Scientist: Which surface of gas vesicle protein K does this nanobody cover?

Colleague: A mostly helical patch with a short loop, mixing hydrophobic and charged side chains. Nothing here has been made or assayed: all structures and binding effects are predictions.

Scientist: Here is the target: MKVSKIKEEAIVSRRLVVLLDELSQELQNTVELLAQLKVKGLTQEQVELILGELSAAISHLHEHTDGLDELIMDEINRFQ

And the starting nanobody: EVQLVESGGGLVQPGGSLRLSCTASGMIPDVNIMGWYRQAPGNQRELAATIINQASPIYADSVKGRFTISRDKNTVYLQMNSLKPEDTAVYYCHLLLIYSIVLDEDYWGQGTQVTVSS

Predicted structure:
């Protein structure tokens, strides 16, 4: 016995959705760190801490974006 | 126009508590920082606490462990516990609006007096 219904295919694969969500979260974190550097009255120690977190965020962005453009292009090609 | 409305100051004995609030209204971009600065007589205005979201606040060393900043949308709160005479100051709400890397604006409240007197 079979139930025949045409399922709407997911627009974007689950794997790519997860990767883009992780990128989005890291981007949000990075923007907030950049904004915090504009806070008036920070001590040198507070600025150093924010810069340390920003350096880590930049490294995470580098890792998250490495090869991601190729994955996006692969996803586009799946629609052909 | 952006406006800040502050409340919650007053006179309290050492060891007491006060809760400040400040509500921002107007066109407020998604990336903004709210906080509290304070100015005692004869001193420069100094940072007490700021918060960009509901997490990872920044505190001046002099208030860590005693003050807690929190935020609900466009309203920021400062819970001040274990107050000391050196906390006596005018407390100013501050809103930093960030439009781009190079374009930002800031706004100050009118200030609310906090007096801690033995």
């Amino acid at each position: 016995m079979k139930v025949s219904k045409i399922k709407e295919e997911a627009i974007v694969s689950r794997r790519l959705v997860v990767l883009l969500d992780e990128l989005s979260q890291e981007l949000q974190n990075t923007v907030e760190l950049l904004a915090q550097l504009k806070v008036k009255g920070l001590t040198q120690e507070q600025v150093e801490l924010i810069l340390g977190e920003l350096s880590a965020a930049i490294s995470h962005l580098h890792e998250h974006t490495d090869g991601l453009d190729e994955l996006i292009m692969d996803e586009i090609n799946r629609f052909q | 126009e952006v406006q800040l409305v502050e409340s919650g100051g007053g006179l309290v004995q050492p060891g007491g508590s006060l809760r400040l609030s400040c509500t921002a209204s107007g066109m407020i971009p998604d990336v903004n920082i709210m906080g509290w600065y304070r100015q005692a007589p004869g001193n420069q205005r100094e940072l007490a606490a700021t918060i960009i979201n509901q997490a990872s606040p920044i505190y001046a060393d002099s208030v860590k462990g005693r003050f807690t900043i929190s935020r609900d949308k466009n309203t920021v709160y400062l819970q001040m516990n274990s107050l000391k005479p050196e906390d006596t100051a005018v407390y100013y709400c501050h809103l930093l609006l960030i439009y781009s890397i190079v374009l930002d604006e800031d706004y100050w409240g009118q200030g609310t007096q906090v007096t801690v007197s033995s």

Numbering is sequential along each chain, and each mutant is compared with the running best. The nanobody's Ile33, in CDR1, rests on target Ala35 and Val39. Does Ile33Gln reduce binding?

Colleague: Yes, it is predicted to, so Ile33 stays. No reliable bound structure emerges; a polar amide probably suits that hydrophobic spot poorly.

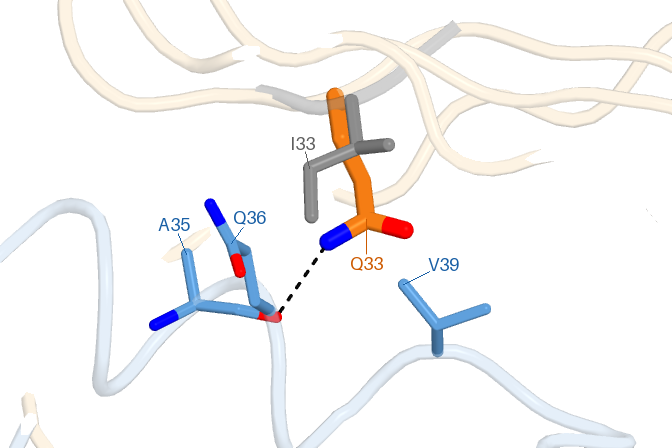
Ile33Gln near target Ala35, Gln36 and Val39, with the old side chain gray, the new one orange and target residues blue. Here and below, any dashes link polar atoms that lie close in one sampled model; the text follows the consensus of the predictions, so the two can differ.

Scientist: In CDR3, Ile101 makes a backbone hydrogen bond to target Lys38. If I introduce Ile101Phe, does binding go down?

Colleague: No, predicted binding goes up, making this the running best. The bond persists, and the ring lies against target Leu34, Leu37 and Lys38, probably burying hydrophobic surface that isoleucine missed.

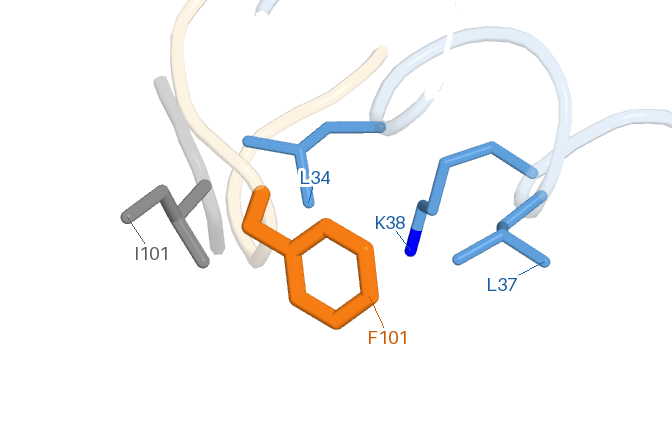
Ile101Phe with target Leu34, Leu37 and Lys38.

Scientist: What happens if we trade that ring and its packing for valine, with Phe101Val?

Colleague: Modelled binding gets weaker. Only the backbone bond remains, as valine seems too short to reach the leucines. We keep Phe101.

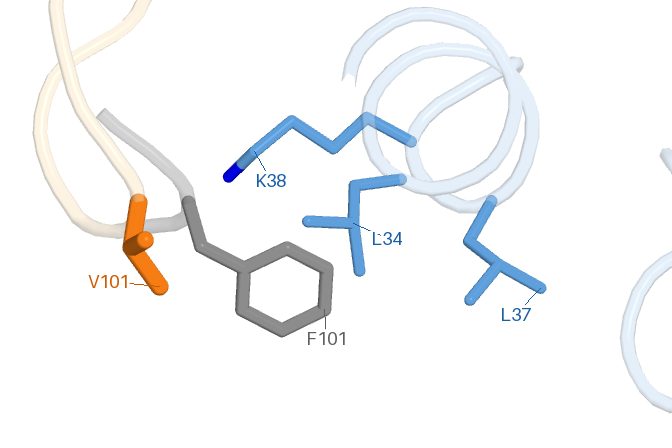
Phe101Val with target Leu34, Leu37 and Lys38.

Scientist: Asp104 in CDR3 touches target Lys38 and forms a salt bridge with it. Does Asp104Lys make the binder less effective?

Colleague: Yes, far less in the prediction, so it is dropped. There is no dependable pose, presumably because attraction to Lys38 becomes repulsion.

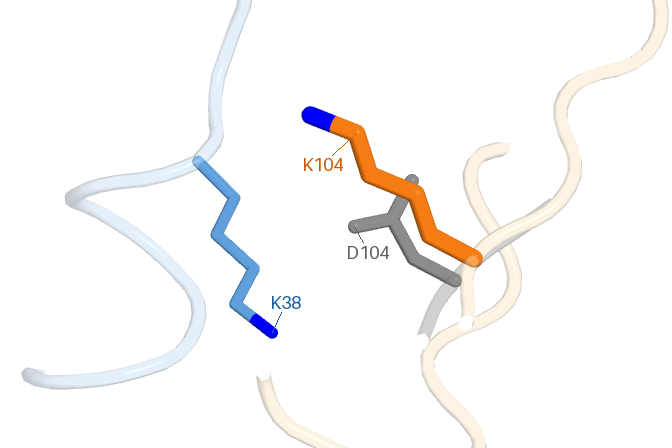
Asp104Lys with target Lys38.

Scientist: Ser56 in CDR2 has a backbone hydrogen bond to target Gln36. Is Ser56Asn likely to reinforce the interaction?

Colleague: No, it is likely left as is, and Ser56 stays. Asparagine keeps the bond, which needs no particular side chain.

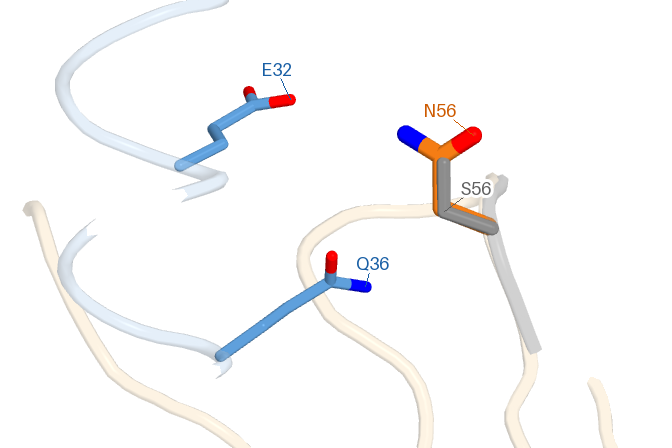
Ser56Asn with target Glu32 and Gln36.

Scientist: Back to Asp104 and its bridge to target Lys38. Does Asp104Glu reduce binding?

Colleague: No, computed binding holds, and we stay with aspartate. Glutamate also forms the bridge, suggesting that charge matters more than length.

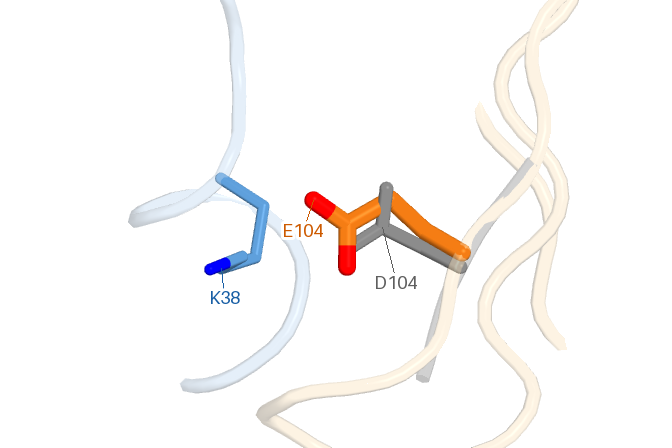
Asp104Glu with target Lys38.

Scientist: Tyr59 in CDR2 hydrogen-bonds through its backbone to target Gln46. If I introduce Tyr59Met, does binding drop?

Colleague: No, it is expected to hold steady, so Tyr59 remains. Methionine makes the same bond, and the ring apparently adds little.

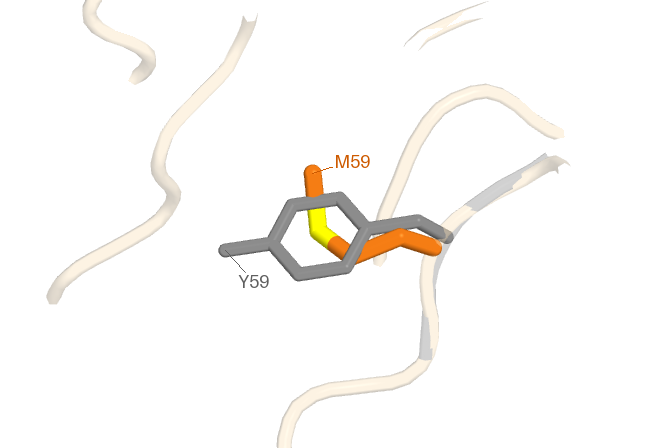
Tyr59Met, with no target residue near enough to draw.

Scientist: Leu96 in CDR3 leans on target Lys38. What happens with Leu96Asp?

Colleague: Predicted binding gets much weaker, so leucine stays. No credible complex appears. An acid near lysine sounds attractive, but this position probably needs to cover the lysine's hydrocarbon stem, where burying a charge is costly.

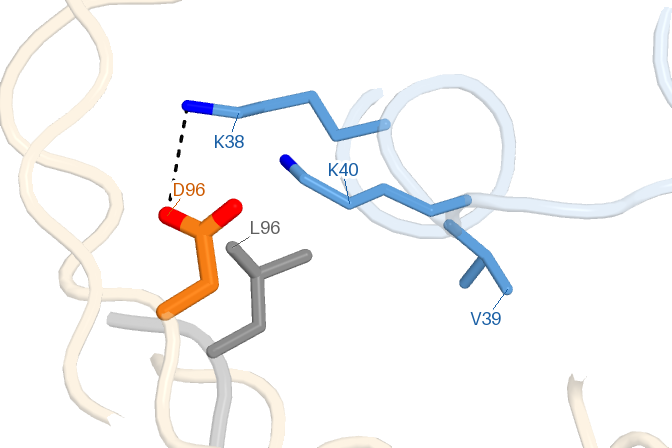
Leu96Asp with target Lys38, Val39 and Lys40.

Scientist: The nanobody's Val31, in CDR1, touches the target's own Val31. Does Val31Ile make it less effective?

Colleague: No, it is about equally effective in the model, and valine is retained. Isoleucine makes the same contact, with no evident use for its extra carbon.

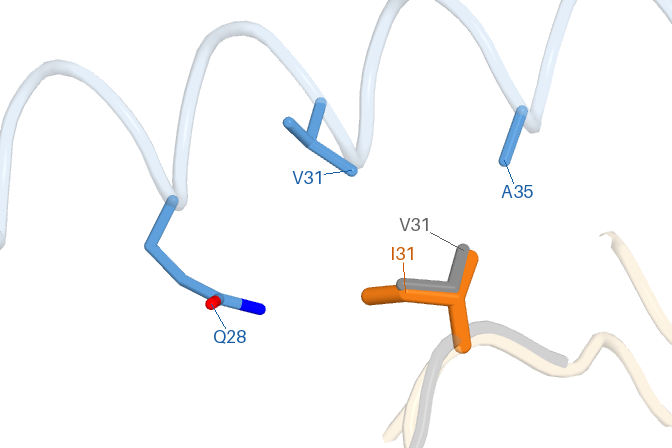
Nanobody Val31Ile with target Gln28, Val31 and Ala35.

Scientist: Phe101 covers target Leu34, Leu37 and Lys38. Is Phe101Asp likely to strengthen the interaction?

Colleague: No, likely undermine it, so the ring stays. Aspartate has no lasting target contact, though the nanobody's Leu47 now meets target Val39. A short, charged group seems ill suited to the leucines.

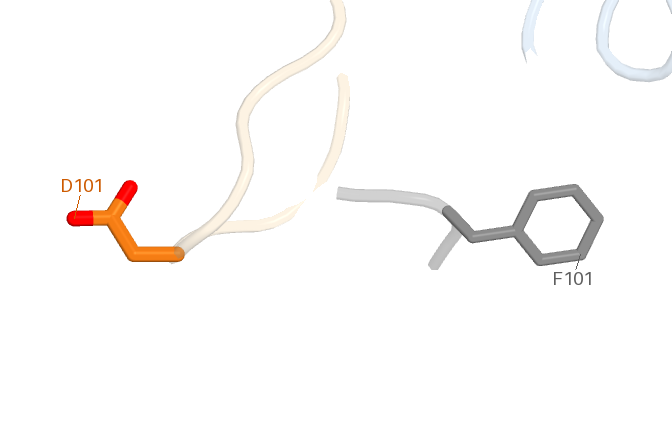
Phe101Asp, with the old binder overlaid on the new pose and no target residue near enough to draw.

Scientist: Ile52 in CDR2 sits against target Glu32 and Gln36. Does Ile52Leu reduce binding?

Colleague: No, predicted binding holds, and we keep isoleucine. Leucine retains only the Glu32 contact, while the nanobody's His94 and Asp106 settle against target Lys40. Similar hydrophobic bulk appears to suffice.

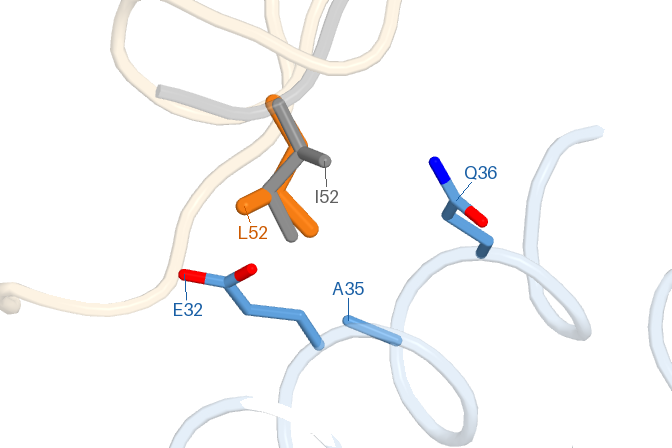
Ile52Leu with target Glu32, Ala35 and Gln36.

Scientist: Ile58 in CDR2 contacts target Leu42. If I introduce Ile58Phe, does binding go down?

Colleague: Yes, it drops in the model, so Ile58 stays. The ring meets target Gln36, Gln46 and Ile50 instead, and the nanobody's Thr50 reaches target Val39. But its Asn53 and Ser56 lose their hydrogen bonds to target Glu32 and Gln36, so the bulk may displace CDR2.

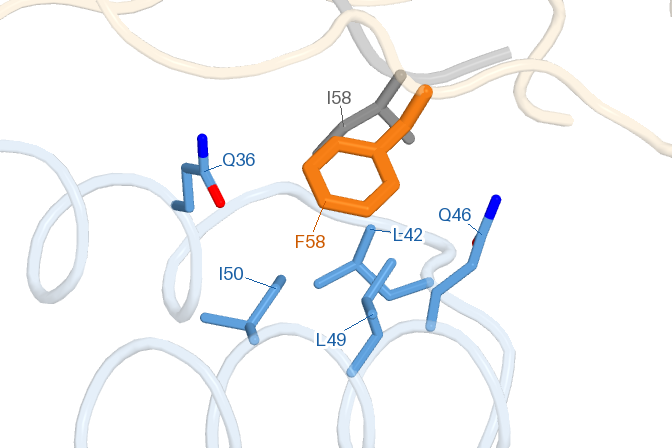
Ile58Phe with target Gln36, Leu42, Gln46, Leu49 and Ile50.

Scientist: Ile98 in CDR3 lies on target Ala35 and Lys38. What happens if we go with Ile98Glu?

Colleague: Binding is predicted to weaken, so we pass on it. Glutamate touches only Ala35 and forms no bridge to Lys38. The spot probably prefers hydrophobic cover.

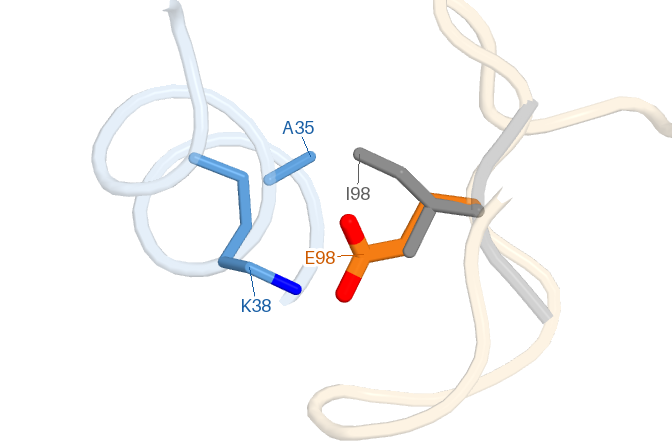
Ile98Glu with target Ala35 and Lys38.

Scientist: Return to Leu96, against target Lys38. Does the uncharged substitution Leu96Asn make the binder less effective?

Colleague: Yes, the prediction is less effective, and Leu96 remains. Asparagine only grazes Lys38. The nanobody's Leu47 and Thr50 pick up target Val39, but its Ser56 loses the bond to target Gln36. Both polar replacements suggest that leucine's hydrophobic packing matters.

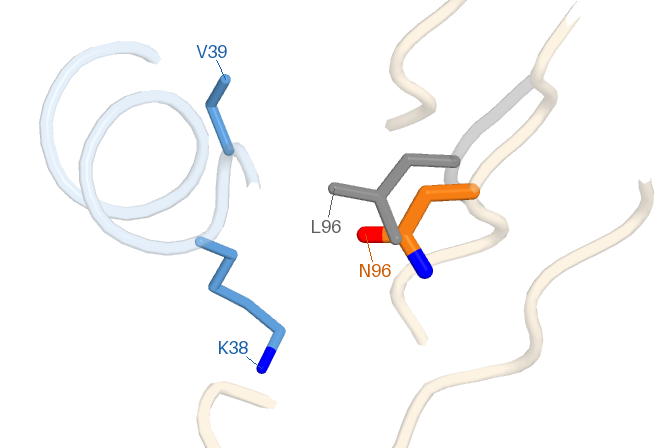
Leu96Asn with target Lys38 and Val39.

Scientist: Ala55 in CDR2 has no consistent target contact. Is Ala55Val likely to reinforce the interaction?

Colleague: Yes, likely so, and this becomes the running best. Valine nestles against target Glu32, Leu33 and Gln36, with a backbone hydrogen bond to Glu32. The nanobody's Asn53 switches its Glu32 bond from side chain to backbone, while its Gln54 gains a backbone bond to Glu32 and touches target Gln28. The added bulk seems to seat the loop on the helix.

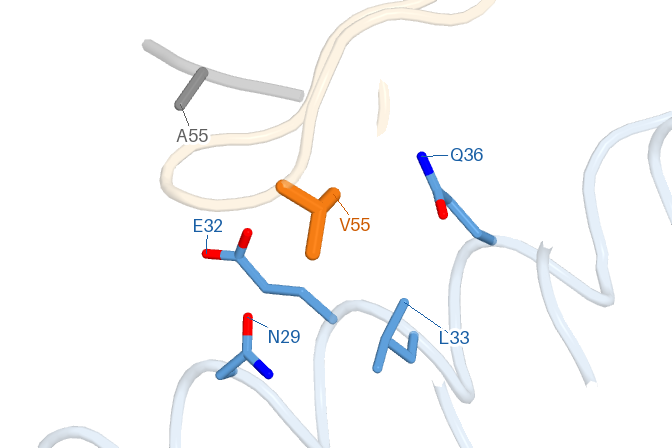
Ala55Val with target Asn29, Glu32, Leu33 and Gln36, the old binder overlaid on the new pose.

Scientist: In that design, Ile52 still touches target Glu32 and Gln36. Does Ile52Asn reduce binding?

Colleague: Yes, computed binding falls, so isoleucine stays. Asparagine touches Glu32 and bonds to its backbone, but loses Gln36. The nanobody's Ile33 now meets target Gln36, and its Gln54 bonds to target Gln28. These gains apparently cannot replace the hydrophobic bulk of isoleucine or leucine.

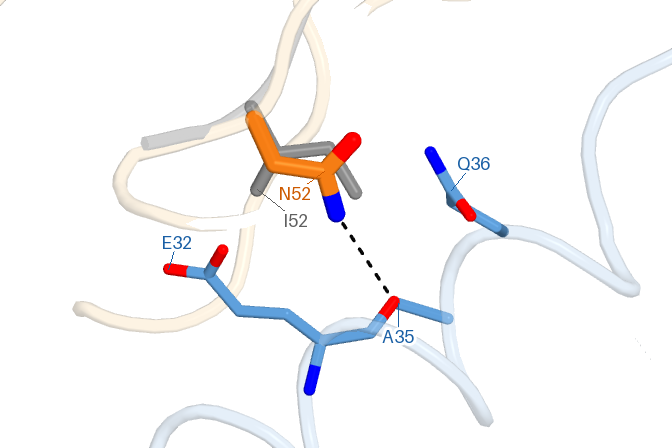
Ile52Asn with target Glu32, Ala35 and Gln36.

Scientist: Asn53 in CDR2 now holds target Glu32 through its backbone. If I introduce Asn53His, does binding go down?

Colleague: No, it is predicted to hold steady, and Asn53 is kept. The nanobody's Ile52 slips off target Gln36, but histidine preserves the backbone bond, which may be what counts here.

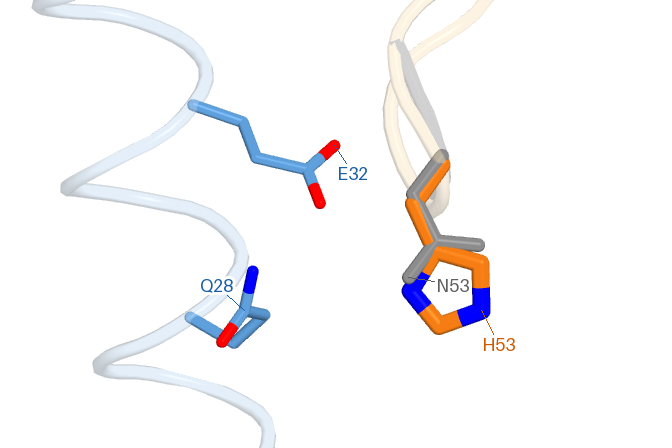
Asn53His with target Gln28 and Glu32.

Scientist: In the running best, Ile98 touches just target Lys38. What happens with Ile98Tyr?

Colleague: Predicted binding improves, and this is the new running best. Tyrosine spans target Val31, Leu34, Ala35 and Lys38, its broad ring probably covering more of the helix's hydrophobic face.

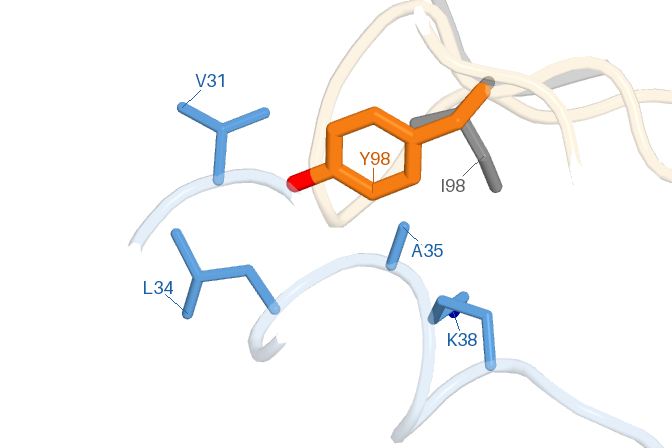
Ile98Tyr with target Val31, Leu34, Ala35 and Lys38.

Scientist: With Tyr98 lying across those residues, does Tyr98Ala make the binder less effective?

Colleague: Yes, far less in the model, so tyrosine stays. Alanine reaches only target Ala35, supporting the idea that this position needs a large packing surface.

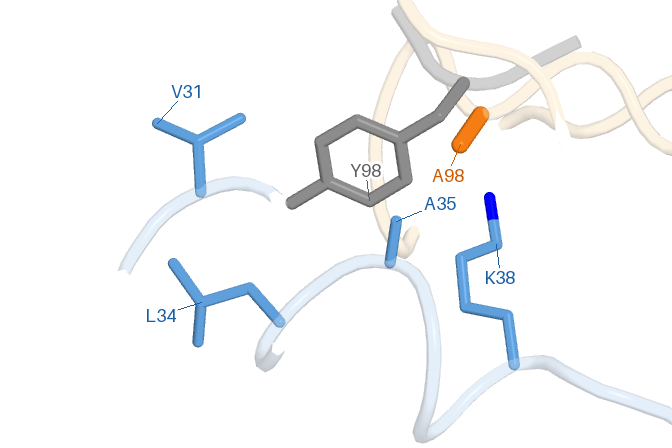
Tyr98Ala with target Val31, Leu34, Ala35 and Lys38.

Scientist: Which design is best overall?

Colleague: The one carrying Ala55Val, Ile98Tyr and Ile101Phe. Its predicted binding is far better than the starting nanobody's, though the modelled interface is only moderately certain.

Its sequence is: EVQLVESGGGLVQPGGSLRLSCTASGMIPDVNIMGWYRQAPGNQRELAATIINQVSPIYADSVKGRFTISRDKNTVYLQMNSLKPEDTAVYYCHLLLYYSFVLDEDYWGQGTQVTVSS

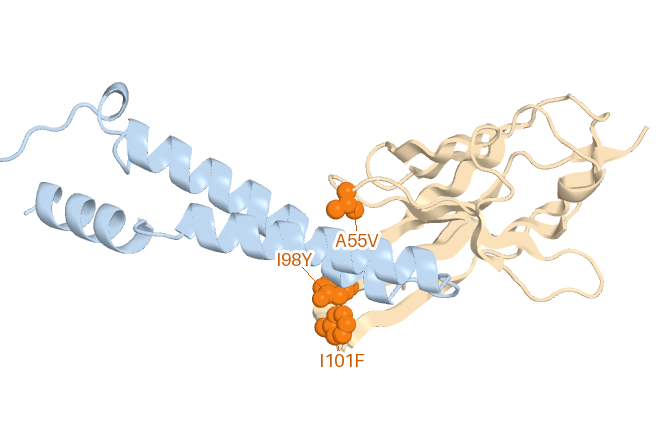
The whole final complex, with the target pale blue, the binder pale orange and side chains that differ from the start as orange spheres.

Scientist: So what does this target want from a binder?

Colleague: The predictions favor surrounding target Lys38 and covering the hydrophobic face beside it. On the nanobody, that means aromatic rings at 98 and 101, leucine at 96, and either acid at 104. They also favor valine at 55, isoleucine or leucine at 52, and isoleucine at 33 and 58.

Nanobody positions 53, 56 and 59 bond through the backbone and tolerate the substitutions tried. Its Tyr37 and Asp106 hold target Lys40, though neither is varied here.

The predictions argue against a positive charge at 104, polar replacements at 33, 52 and 96, acids or small side chains at 98 and 101, and a bulky ring at 58.